Researcher: The target is the bacterial transcriptional regulator MraZ: MFRGINVINLDAKGRLGIPTRYRMPLQKEANGHLVVTIDTEEHCLLLYPLPAWKEIEQKIESLPSFNRVTRRIQRLLIGHATELELDGSGRILLPSLLRVYAELDKRVMLIGQGKKFEIWDETKWDGGRDTWLAEGLGEDSGLPEQLLDLSL

The starting minibinder is: GLSLAELERLDEEMEAAIERDVLARVRRRAEQGDPEFARDVLRALDDPDVDYDAILARYPEFREIEDEAYDVRRAHNRRLAEEFREILREDQ

In silico complex, binder last:
Amino acid sequence: MFRGINVINLDAKGRLGIPTRYRMPLQKEANGHLVVTIDTEEHCLLLYPLPAWKEIEQKIESLPSFNRVTRRIQRLLIGHATELELDGSGRILLPSLLRVYAELDKRVMLIGQGKKFEIWDETKWDGGRDTWLAEGLGEDSGLPEQLLDLSL
Amino acid sequence: GLSLAELERLDEEMEAAIERDVLARVRRRAEQGDPEFARDVLRALDDPDVDYDAILARYPEFREIEDEAYDVRRAHNRRLAEEFREILREDQ
Repeated sequence: MFRGINVINLDAKGRLGIPTRYRMPLQKEANGHLVVTIDTEEHCLLLYPLPAWKEIEQKIESLPSFNRVTRRIQRLLIGHATELELDGSGRILLPSLLRVYAELDKRVMLIGQGKKFEIWDETKWDGGRDTWLAEGLGEDSGLPEQLLDLSL
Repeated sequence: GLSLAELERLDEEMEAAIERDVLARVRRRAEQGDPEFARDVLRALDDPDVDYDAILARYPEFREIEDEAYDVRRAHNRRLAEEFREILREDQ
């Protein structure tokens, strides 16, 4: 279970240093193998340990292929998936074209989301967070009434 | 619009150009009598066991080189991200 928000500087070659607290679980559960792909709804990247990715891949492959939305998801998520390996310093090299897709600058956000991570450009994350907070505070929000009572 | 192959080629060309510029700027410092800077920075670029953040803190001029590389990437990525997304929409 991966949790937390991390601000990380990419190095000159575009390598992302995985925070130390995630490295042992990734080595133990995935032998240091990860998969990165695009998110179809947000301009960010999705990063999975390889075993978790294989479960997602199997689920996607089992979906009815006559559905146009399903075919699009299969094409985009699986088609842009790239296997990565942690190096000796716990870094991964993000594929340059995927950094183009997410418009990653030097500072990125690595966000634990349970079985996966999301990778966002810091500026785009900050802008998206501000939008989500404004919407979730009741202004033009589609948020269900019961969630507006939550203390965050 | 660009094909995916054309997008990949443009991105590869940009990254190769950035790498050449970074390496040239680092090597110029060795020629100017700062071989320790060039040695340490070149090692940080290639050796995963080097503490990259420590090298950035020790050599502010390398941070400037890195920041300028990201200025080029930012402009490139912003321009080509729209083309990439258009390719994905056309594949529907």

Where does it sit?

Modeller: The binder's fourth helix runs from the target loop at L10 to K13, past target residues 100 to 106, to the target's L76 and H80. Its first helix meets the target's S96, L97 and R99, and its middle section reaches the target's K13, R15 and D87 to R91. All structures and outcomes here are computed by a prediction model, not measured in an assay. Each swap is compared with the best design so far, the reference.

Researcher: The first round is D91W. Near the end of the binder's fourth helix, D91 just grazes the target's R75. Would I regret ordering it?

Modeller: Probably; predicted binding gets worse. The tryptophan packs against the target's R75 and L76, but the binder's E66 stops packing on target K106, and its R85 loses a hydrogen bond to target H43. Added bulk at the edge may disturb the fit elsewhere.

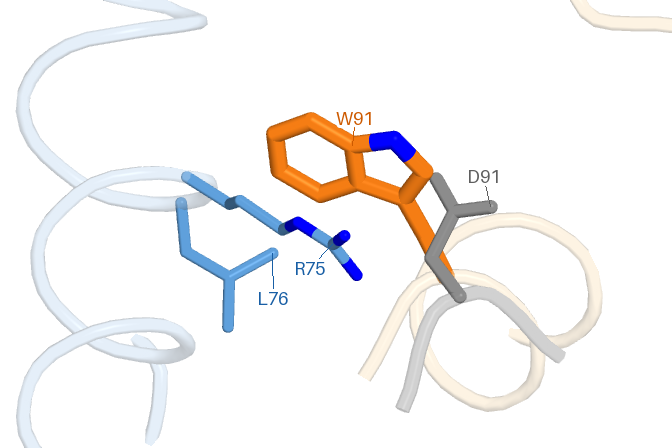
D91W beside the target's R75 and L76, with the old side chain gray, the new one orange and target residues blue. Dashes in these pictures mark polar contacts in a single prediction; a bond that most other predictions lack is treated as absent in the text.

Researcher: Binder Y70, mid-helix, hydrogen-bonds to the target's D11 backbone and lies against its D11, D105 and K106. Should I worry that Y70H might wreck binding?

Modeller: Yes, binding is predicted to worsen greatly. Histidine bonds to the target's L10 backbone and keeps only the packing with K106, while binder E66 loses its salt bridge to that lysine. A smaller, more polar ring probably covers this patch poorly.

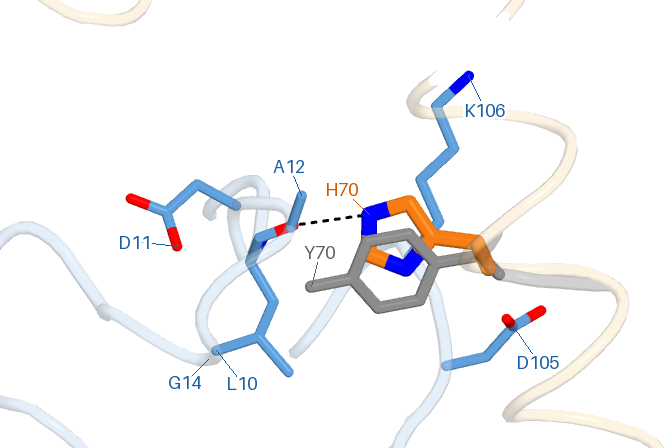
Y70H among the target's L10, D11, A12, D105 and K106.

Researcher: Tell me whether Y70K, replacing that same tyrosine, does better or worse than the reference.

Modeller: Far worse, in the prediction. No reliable pose emerges, so its contacts are unknown. A flexible, charged chain is plausibly a poor substitute for a flat ring, especially beside the target's K106.

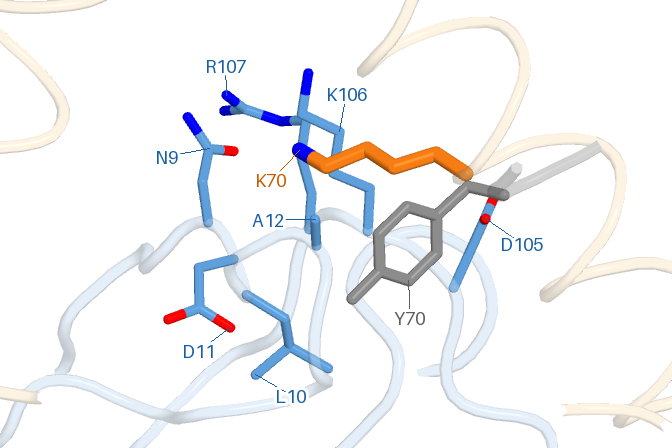
Y70K laid onto the earlier design's pose, near the target's L10, D11, D105 and K106.

Researcher: Weaker or stronger with Y70F, which removes the tyrosine's hydroxyl?

Modeller: Stronger, as modelled, so it becomes the reference. The hydrogen bond goes, but the ring still contacts the target's D11, D105 and K106 and adds L10. The position seems to value a large nonpolar face above that bond.

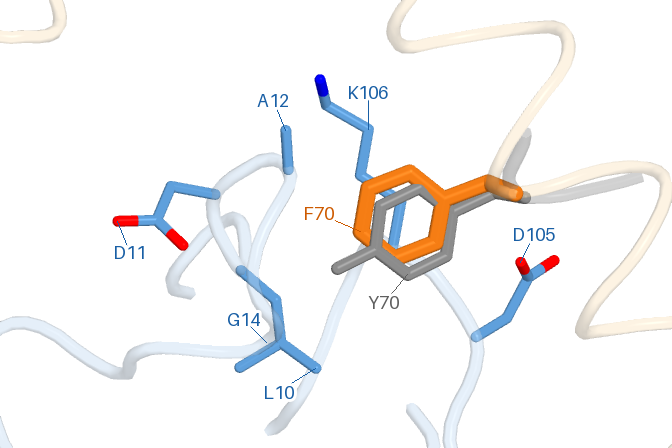
Y70F among the target's L10, D11, A12, D105 and K106.

Researcher: V22, in the binder's first helix, has no steady contact with the target. Quick check on V22I: gain, loss or wash?

Modeller: A predicted gain, and the reference now carries Y70F/V22I. Isoleucine makes no lasting target contact either, so the interface doesn't explain it. Better packing within the binder is one guess.

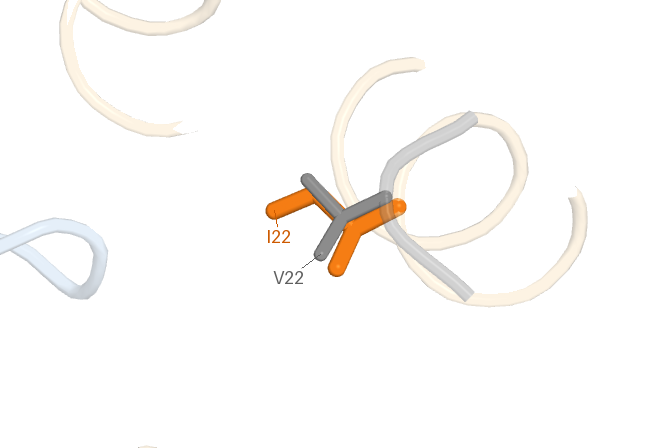
V22I, with no target residue close enough to draw.

Researcher: Binder R85, on the fourth helix, hydrogen-bonds to the target's H43 and Y101 backbone, forms a salt bridge with E103, and touches all three. Is R85Y a swap I'd regret?

Modeller: Not really; predicted binding is about unchanged, and the reference stays. Tyrosine keeps the packing on the target's H43 and Y101 and the backbone bond, and it hydrogen-bonds to E103. A positive charge seems dispensable here.

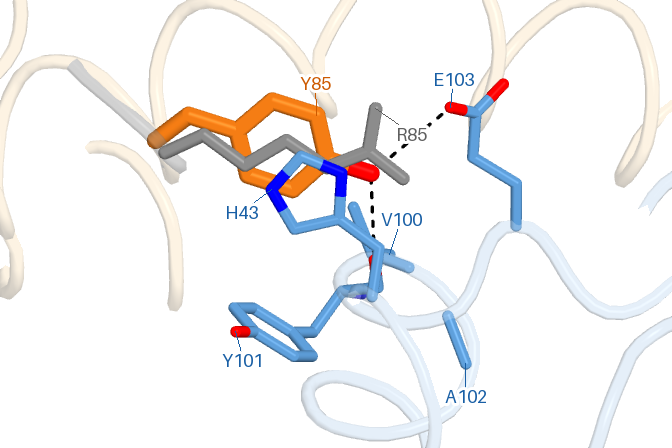
R85Y with the target's H43, Y101 and E103.

Researcher: Next door, binder F84 nestles against the target's H80, L97 and Y101. Should F84E worry me?

Modeller: Yes, expected binding falls sharply. Glutamate touches only the target's Y101, bonding to its backbone, and binder L7 also loses hold of target L97. A charge in this largely hydrophobic patch probably gives up water without replacing the ring's packing.

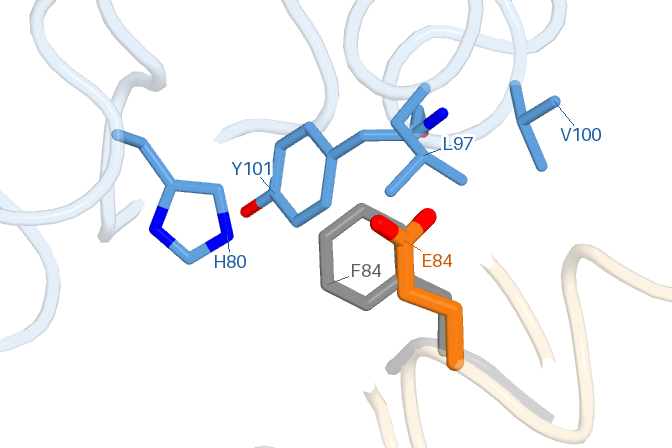
F84E with the target's H80, L97, V100 and Y101.

Researcher: Y52, in the binder's third helix, leans on the target's D11 and hydrogen-bonds to its A12 backbone. Does Y52I leave binding better or worse?

Modeller: Much worse, by prediction. Isoleucine makes no steady target contact, and binder L45 loses its contacts with the target's K13 and R15. The short side chain probably can't reach the loop, and it has no hydroxyl to offer.

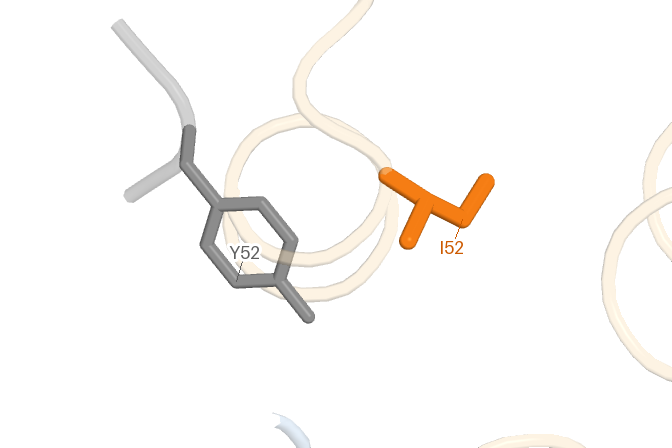
Y52I, with the old binder laid onto the new pose and no target residue close enough to draw.

Researcher: H76, on the binder's fourth helix, only brushes the target's V100. Weaker or stronger with H76V?

Modeller: Neither, as computed, so it isn't kept. Valine has no steady contact, and the binder's R74, N77 and R85 each shed one. The histidine apparently contributes little.

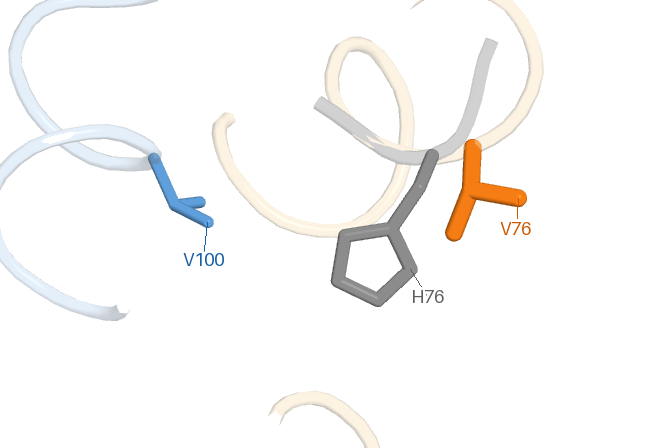
H76V near the target's V100.

Researcher: On the same helix, binder R74 rests against the target's D105 and forms a salt bridge with it. Is R74E a gain, a loss or a wash?

Modeller: A predicted loss. Glutamate still touches target D105, but now two negative charges sit together. Trading attraction for repulsion is the likely cost.

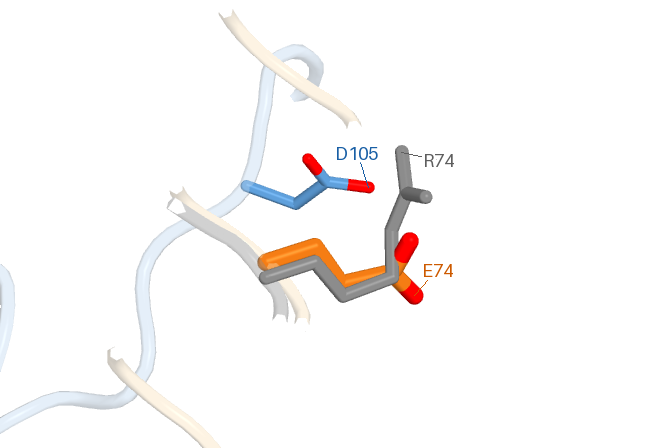
R74E beside the target's D105.

Researcher: Binder E66, earlier in that helix, touches the target's A12, hydrogen-bonds to its backbone and pairs with target K106. Would I regret E66Q?

Modeller: Probably; modelled binding gets far worse. Glutamine keeps both contacts with target A12 but loses the salt bridge. With the shape nearly unchanged, that points to the negative charge as what matters.

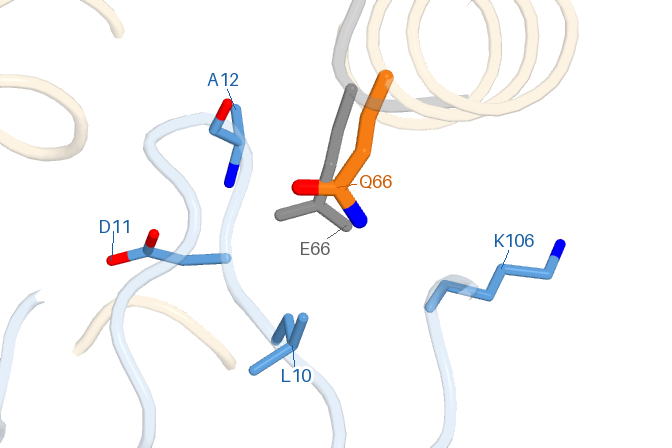
E66Q with the target's L10, D11, A12 and K106.

Researcher: E15, in the binder's first helix, touches and hydrogen-bonds to the target's S96 and makes a salt bridge with R99. I'm worried about E15H. Should I be?

Modeller: Yes, binding is predicted to drop steeply. Histidine only skims those two residues, and binder L45 loses its contacts with the target's K13 and R15. A mostly neutral ring presumably can't replace an acid reaching out to arginine.

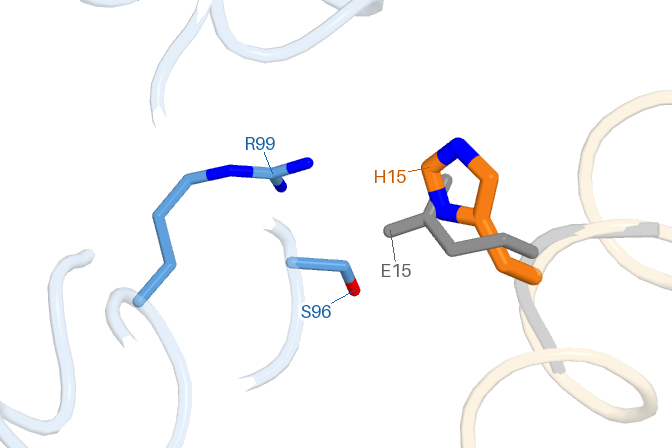
E15H near the target's S96 and R99.

Researcher: L80, on the binder's fourth helix, makes only glancing contact with the target's V100. Tell me whether L80G comes out better or worse.

Modeller: Better, in the prediction, making the reference Y70F/V22I/L80G. Glycine is just as marginal against target V100, and binder R85 loses contacts with the target's Y101 and E103. The contacts don't explain the gain, and glycine usually destabilizes a helix, so I wouldn't generalize from it.

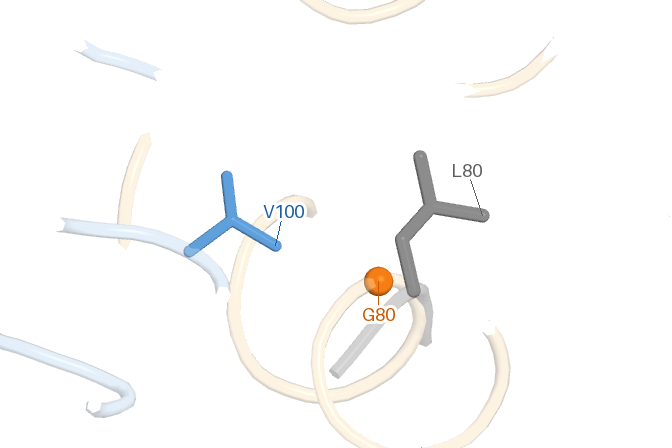
L80G near the target's V100.

Researcher: In this reference, binder E66 touches the target's D11 and A12, keeping its bond to the A12 backbone and its bridge to K106. Weaker or stronger with E66P?

Modeller: Predicted to be far weaker, with no trustworthy pose to inspect. Proline lacks the charge, as glutamine did, and may also distort the helix.

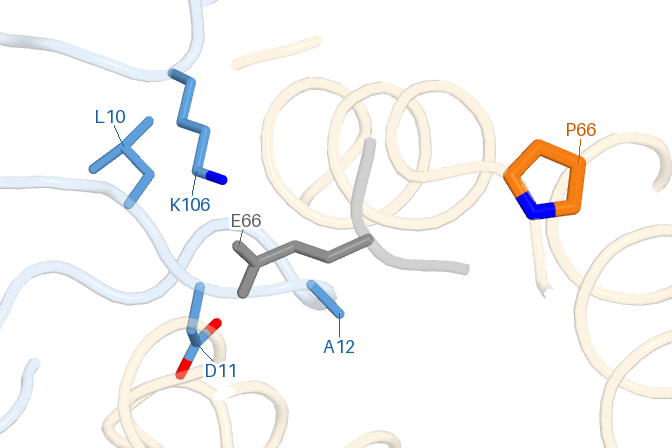
E66P laid onto the earlier design's pose, near the target's L10, D11, A12 and K106.

Researcher: Binder E15 now holds just its salt bridge to the target's R99. Quick check on E15D: gain, loss or wash?

Modeller: A computed loss. Aspartate keeps the charge but hardly reaches the target's S96 or R99, and binder R73 loses its bond to the target's A12 backbone. Together with the histidine result, this suggests the position needs both charge and length.

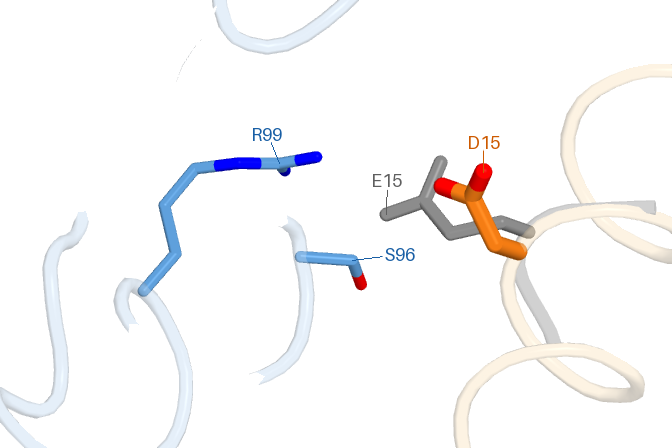
E15D near the target's S96 and R99.

Researcher: Q92, the binder's last residue, lightly brushes the target's R68 and R72. Is Q92D something I'd regret ordering?

Modeller: Not really; expected binding is about the same, and the reference stands. The aspartate forms a salt bridge with target R72, and its backbone bonds to R68. Such contacts may be worth little at an exposed, probably mobile chain end.

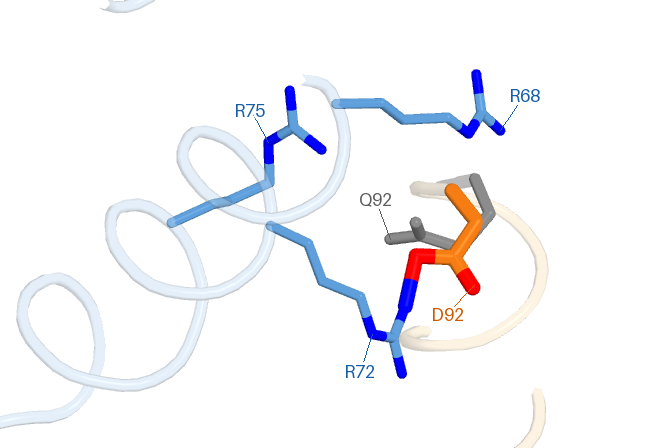
Q92D with the target's R68, R72 and R75.

Researcher: Should I worry about Q92N, replacing that same lightly touching glutamine?

Modeller: No, it seems to leave predicted binding alone, and it isn't kept. Asparagine makes the backbone bond to target R68 without the salt bridge. Charge at this end appears to matter little.

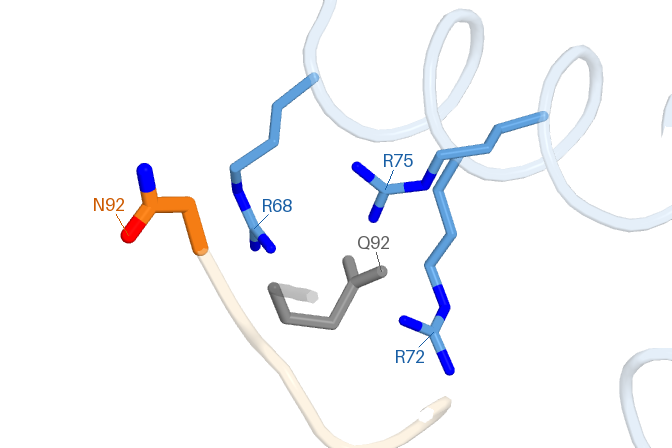
Q92N with the target's R68, R72 and R75.

Researcher: Binder F70 lies against the target's L10, D11, D105 and K106. Does F70L bind better or worse than the reference?

Modeller: Far worse, as predicted, and without a dependable pose. Leucine is nonpolar too, so hydrophobicity alone seems insufficient. All the variants here fit a preference for a six-membered aromatic ring.

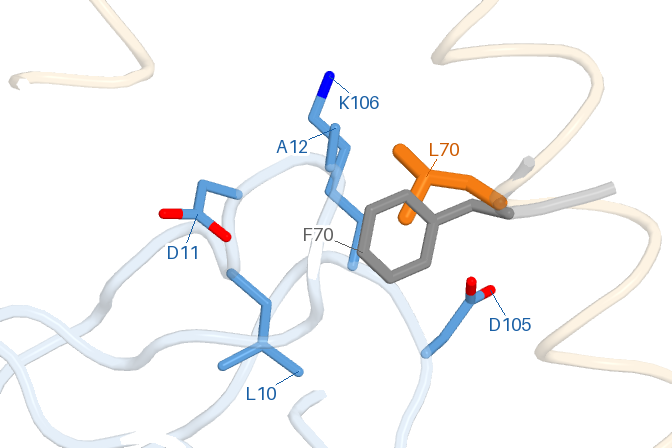
F70L laid onto the earlier design's pose, near the target's L10, D11, D105 and K106.

Researcher: Which design comes out best overall?

Modeller: The one with Y70F/V22I/L80G, which has a confidently modelled interface and is predicted to bind far better than the start: GLSLAELERLDEEMEAAIERDILARVRRRAEQGDPEFARDVLRALDDPDVDYDAILARYPEFREIEDEAFDVRRAHNRRGAEEFREILREDQ

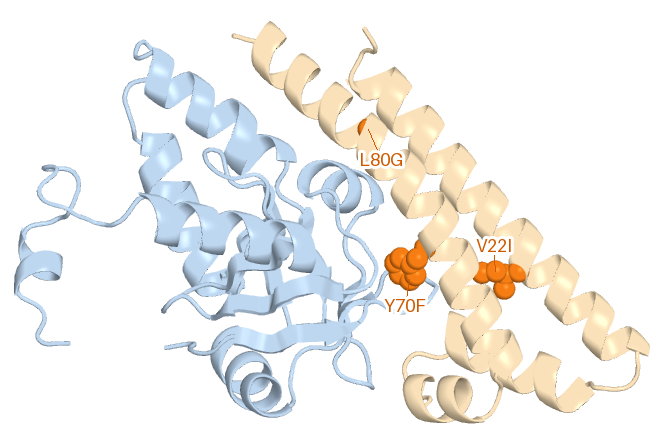
The whole final complex, with the target pale blue, the binder pale orange and the side chains that differ from the start as orange spheres.

Researcher: So what does this target want from a binder?

Modeller: The predictions favor three aromatic anchors on the binder. Phenylalanine at 70 covers the target's L10, D11, D105 and K106. Tyrosine at 52 reaches the target's D11 and A12 backbone, and phenylalanine at 84 fills the patch formed by the target's H80, L97 and Y101.

They also favor three charge pairs: binder E66 with target K106, binder E15 with target R99, and binder R74 with target D105. Binder positions 76, 85 and 92 tolerate the swaps tried. Isoleucine at 22 and glycine at 80 are favored too, for reasons the contacts don't reveal.

The predictions argue against replacing the anchors with smaller or charged side chains, neutralizing or reversing the paired charges, shortening the acid at 15, and putting proline at 66 or tryptophan at 91.